Mutating an antibody Fv against a bacterial ribosome-associated protein

A lysine on one strand of the target, a bacterial ribosome-associated protein, is the landmark of this site, meeting both the heavy and light chains of the starting antibody. Nothing here is measured: the structures and every change in binding are predictions.

Target: MTDEGAASGEPLRLDQFLKLSGVVDSGGHAKVLIQSGEVKVNGETETRRRRKLAGGETVELGGKRMTVPPQPL

Starting Fv: VH: EVQLQQSGPELVKPGASVKISCKASGYTFTKSPMNWVKQSPEKSLEWIGEMKPALGWATYNQNFKAKATLTVDQSSSTAYMQLKSLTSEDSAVYYCARAGLLNPDTVAYAMDVWGTGTTVTVSS VL: DIQMTQSPASLSASVGATVTITCRTSENVSNSLAWYQQRQGKSPQLLVYAASNLADGVPSRFSGSGSGTQYSLKINSLQSEDVARYYCQHGFTPPYTFGGGTQLEIK

Numbering runs sequentially along each chain. That lysine, target K64, lies between heavy Y109 and light F92 and Y96. Nearby, heavy CDR-H2 covers a hydrophobic patch around target L12, F17 and L20. Each design is compared with the incumbent, the best so far.

Design 1. When heavy K52T + Y109L is introduced, predicted binding is essentially unchanged. Heavy K52 rests against target S21, which the shorter threonine only grazes. Heavy L109 keeps the tyrosine's contact with target K64 and adds V23. A small loss may offset a small gain, and the starting design remains the incumbent.

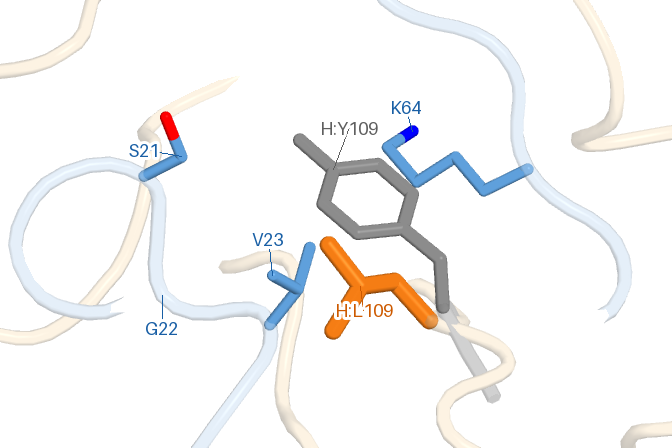
Heavy Y109L near target V23 and K64, with the old side chain gray, the new one orange and target residues blue. These views use one predicted model apiece and draw its polar contacts as dashes; the discussion ignores those that don't recur across predictions.

Design 2. Heavy V107P classifies as affinity-reducing in the prediction. The valine in CDR-H3 leans on target L61, while the proline variant cannot be placed reliably. Proline restricts the backbone, which may not suit the loop in this particular background. The incumbent stays.

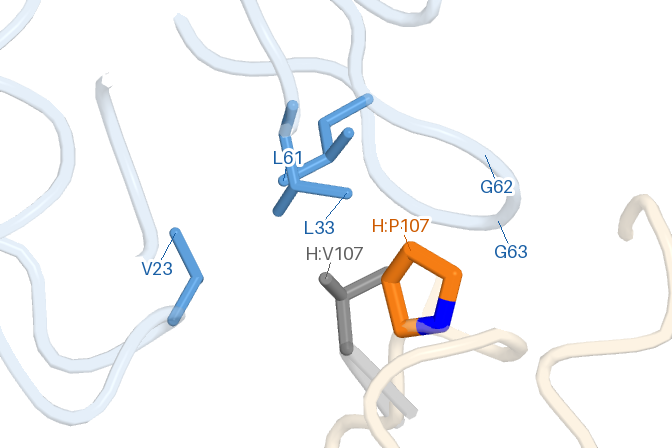
Heavy V107P with target L33, L61 and G62.

Design 3. In terms of predicted binding, light G91L + Y96I makes the antibody superior to the incumbent. Light 91 only brushes target G63 and K64 either way, and light 96 gives up its hydrogen bond to K64. However, heavy E50 now forms a salt bridge with that lysine, heavy P33 meets target G22, and heavy V107 reaches target L33. Contacts from heavy L101 to target V23 and from light F92 to target K64 disappear. Perhaps removing the tyrosine frees the lysine for a charged partner, though neither mutation is tested alone. Both carry forward.

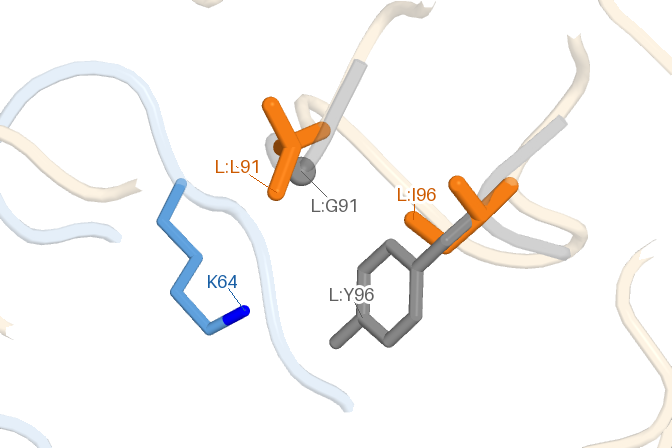
Light G91L + Y96I around target K64.

Design 4. Now, when it comes to heavy K31R + light T93I, modelled binding gets much worse. Either basic residue at heavy 31 just skims target G22 and D25, and light 93 sits against target R65 before and after. These contacts do not explain the drop, and the pair is discarded.

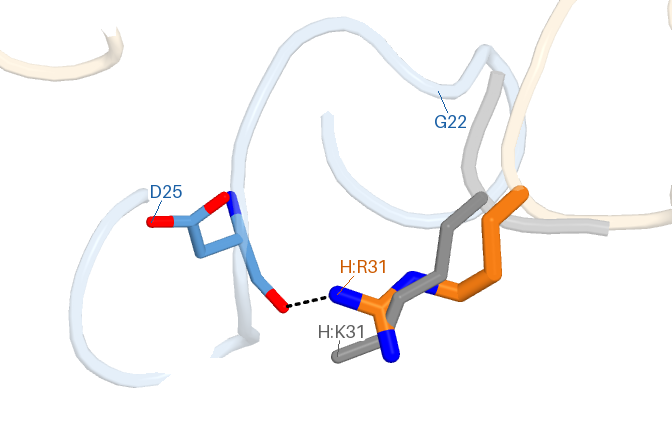
Heavy K31R beside target G22 and D25.

Design 5. It seems that heavy K31E + light L91I is unfavorable to predicted binding. The glutamate loses the lysine's faint contact with target D25, plausibly through repulsion between the acids. Light I91 stays as marginal to target G63 and K64 as the leucine. Either mutation could be responsible, and neither is kept.

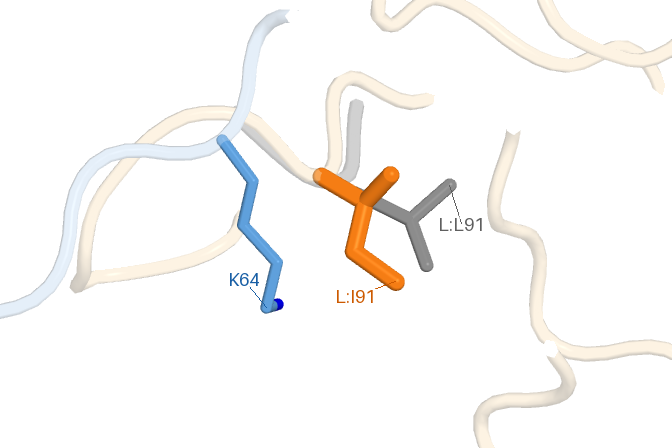
Light L91I near target K64.

Design 6. With heavy S32H + A54G, the computed interaction is essentially undisturbed. Heavy 32 remains at the fringe of target G22. Losing the methyl at heavy 54 loosens the contact with target L20, but heavy L55 picks up target F17 and S21, which may compensate. The incumbent holds.

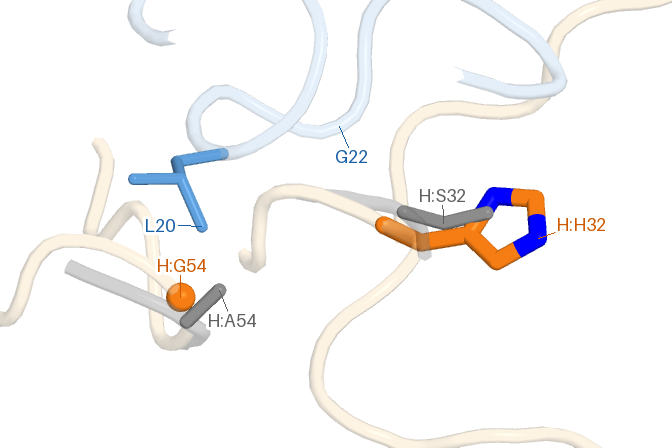
Heavy S32H + A54G with target L20 and G22.

Design 7. When light S32E goes into the incumbent, predicted binding is greatly weakened. The serine sits against target G63 and hydrogen-bonds to its backbone. The variant has no dependable placement, but a long, charged side chain probably fits poorly so close to a glycine loop. The serine stays.

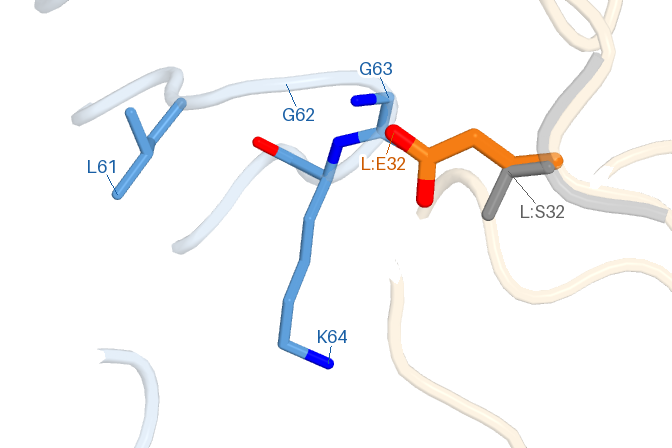
Light S32E, laid onto the incumbent's pose, beside target G62, G63 and K64.

Design 8. Heavy L101S falls in the strongly affinity-reducing class, as modelled. The leucine gives CDR-H3 a nonpolar contact with target V24, and with serine the model finds no convincing complex. A small polar residue presumably cannot cover that valine, so the leucine is retained.

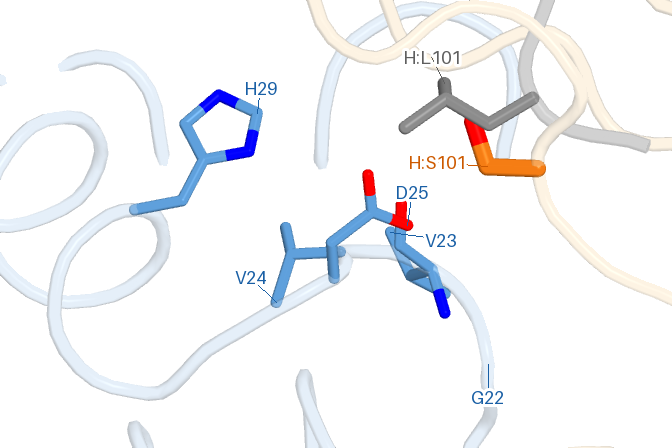
Heavy L101S with target V23, V24 and D25.

Design 9. As far as predicted binding goes, heavy L55D leaves the antibody far inferior to the incumbent. Heavy L55 lies against target L20, whereas the aspartate variant's position is uncertain. Burying a carboxylate on a hydrophobic patch costs it its water with little in return, a likely reason for the loss. The mutation is dropped.

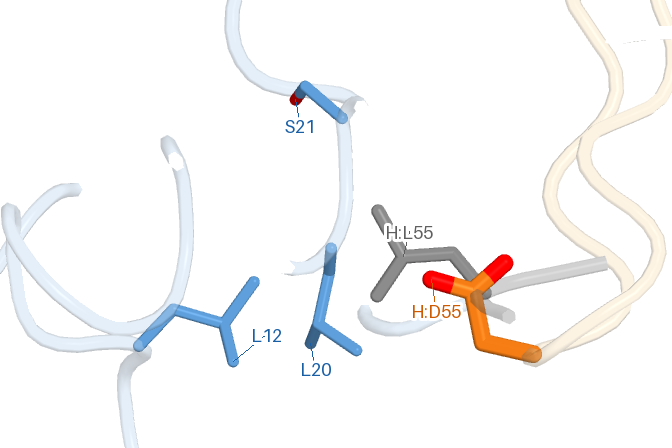
Heavy L55D facing target L12, L20 and S21.

Design 10. As for heavy A54F + light F92L, expected binding gets much worse. The alanine nestles against target L20. Light F92 contacts target G63 and R65 and makes a backbone-to-backbone hydrogen bond with R65. No trustworthy complex emerges for the variant. Crowding at heavy 54, loss of the ring at light 92, or both could be the cause, and the incumbent stands.

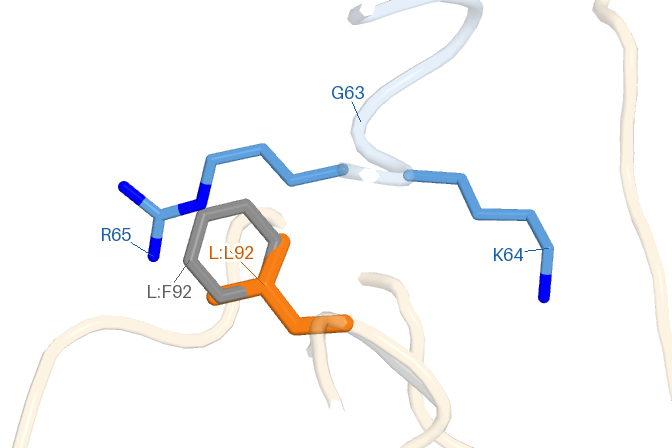
Light F92L with target G63, K64 and R65.

Design 11. Light S32F appears highly unfavorable to predicted binding. Phenylalanine cannot supply the serine's hydrogen bond to target G63, and again the antibody is not placed with any certainty. With both an acid and an aromatic faring badly, this position probably needs something small and polar. Light S32 remains.

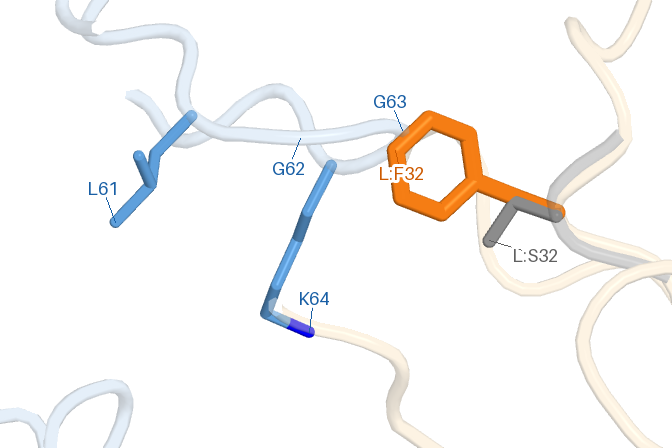
Light S32F, superimposed on the incumbent's pose, beside target G62, G63 and K64.

Design 12. Due to heavy L55Q, the modelled interaction is severely undermined. The leucine's contact with target L20 gives way to an unresolved binding mode. Glutamine is neutral, so charge alone is unlikely to explain the aspartate result; the shared problem looks like polarity on a greasy surface. The leucine stays.

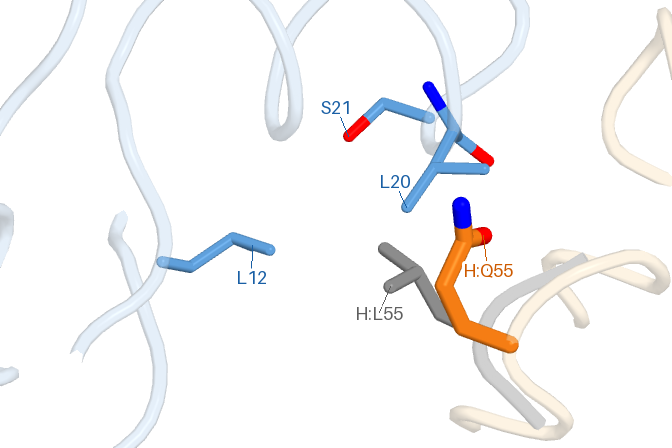
Heavy L55Q, laid onto the incumbent's pose, near target L12, L20 and S21.

Design 13. When heavy P33V + light T93D is introduced, predicted binding is weakened. The aspartate gains a salt bridge with target R65, but the valine trades the proline's firm contact with target G22 for glancing ones along S21 to V23. Heavy L55 gains target S21, and heavy L101 shifts from target V24 to V23. Heavy P104 and Y109 lose their hydrogen bonds to target H29 and the V23 backbone, respectively. That rearrangement apparently outweighs the new salt bridge, and neither mutation carries forward.

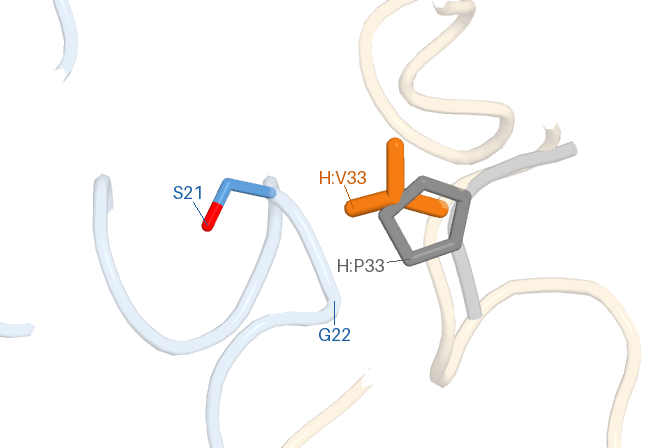
Heavy P33V with target S21 and G22.

Design 14. The prediction classes heavy A54L + L55W as strongly affinity-reducing. Both original residues touch target L20, and the enlarged pair yields no reliable structure. Hydrophobicity alone evidently is not enough: I suspect excess bulk, as with phenylalanine at heavy 54, though neither test isolates it. The incumbent is unchanged.

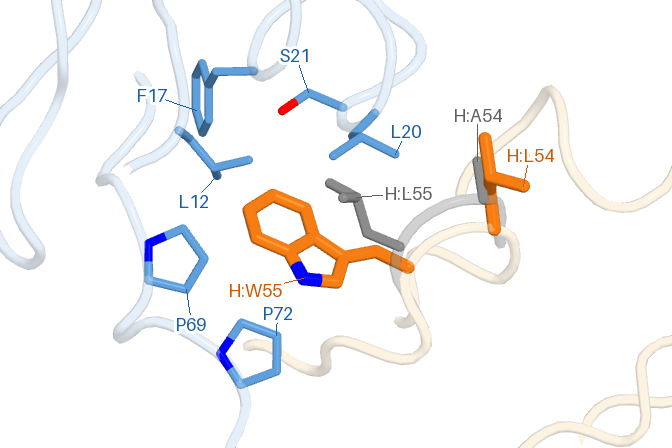
Heavy A54L + L55W among target L12, F17, L20 and S21.

Design 15. In terms of computed binding, light F92Y makes the antibody superior to the incumbent. Tyrosine preserves the contacts with target G63 and R65, including the backbone hydrogen bond. Its hydroxyl may suit these polar surroundings, but no new contact accounts for the gain. This becomes the incumbent.

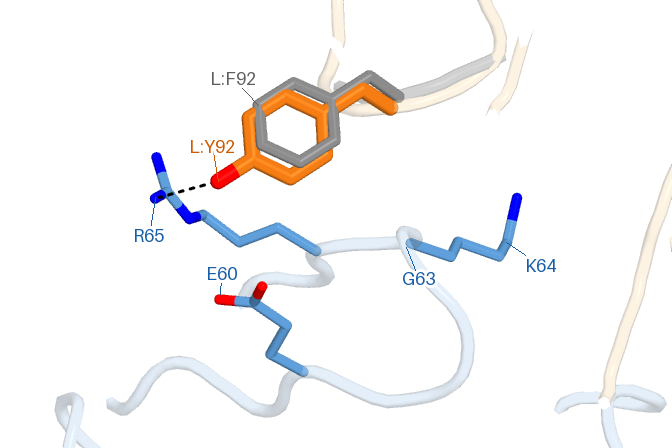
Light F92Y with target E60, G63, K64 and R65.

Design 16. Now, with heavy W57Y + V107P, predicted binding gets much better. The smaller ring at heavy 57 leaves target L12 and F17, keeps P69, and adds P70 and L73 in the target's tail. Heavy P107 retains target L33 and L61 but not G62. Elsewhere, heavy K31 hydrogen-bonds to the target D25 backbone, heavy K52 hydrogen-bonds to target S21, and heavy L55 reaches target L73. Aromatic rings pair well with prolines, which may help. Since heavy V107P alone scores worse in design 2, its effect may depend on background, or the tyrosine may outweigh it. Both are kept.

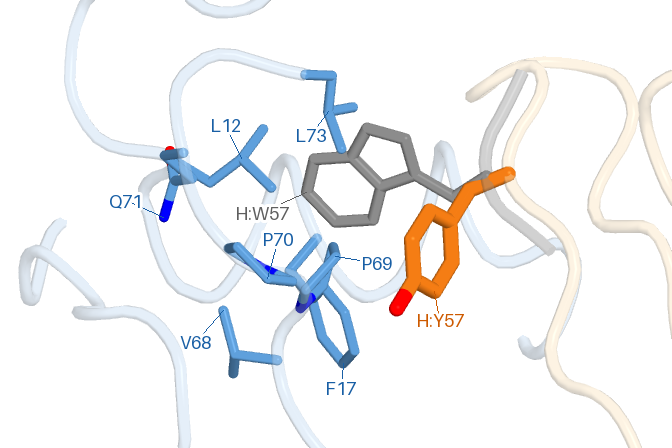
Heavy W57Y with target L12, F17, P69, P70 and L73.

The best overall is design 16, carrying heavy W57Y + V107P and light G91L + F92Y + Y96I. It is predicted to bind far better than the start, with a confidently modelled interface.

Final Fv: VH: EVQLQQSGPELVKPGASVKISCKASGYTFTKSPMNWVKQSPEKSLEWIGEMKPALGYATYNQNFKAKATLTVDQSSSTAYMQLKSLTSEDSAVYYCARAGLLNPDTPAYAMDVWGTGTTVTVSS VL: DIQMTQSPASLSASVGATVTITCRTSENVSNSLAWYQQRQGKSPQLLVYAASNLADGVPSRFSGSGSGTQYSLKINSLQSEDVARYYCQHLYTPPITFGGGTQLEIK

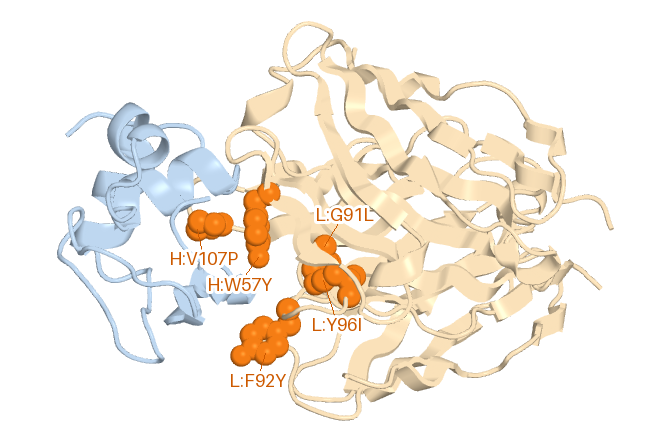
The final complex, with the target pale blue, the antibody pale orange and side chains that differ from the start as orange spheres.

So what does this target want? The predictions favor moderately sized nonpolar side chains on its hydrophobic surfaces: heavy A54 and L55 on target L20, heavy L101 on target V24, and heavy P33 on target G22. They also favor heavy Y57, against the target's proline-rich tail, together with heavy P107 on target L33 and L61.

Around target G63 to R65, they favor a small hydrogen-bonding residue at light 32 and tyrosine at light 92, which ends up with both a backbone and a further hydrogen bond to target R65. Target K64 is best served with light L91 and I96 in place, pairing with acidic heavy E50 and resting against heavy Y109.

They disfavor polar replacements at heavy 55 and 101, large residues at light 32, and probably extra bulk at heavy 54 and 55. An added salt bridge is no guarantee of a predicted gain if surrounding contacts are lost.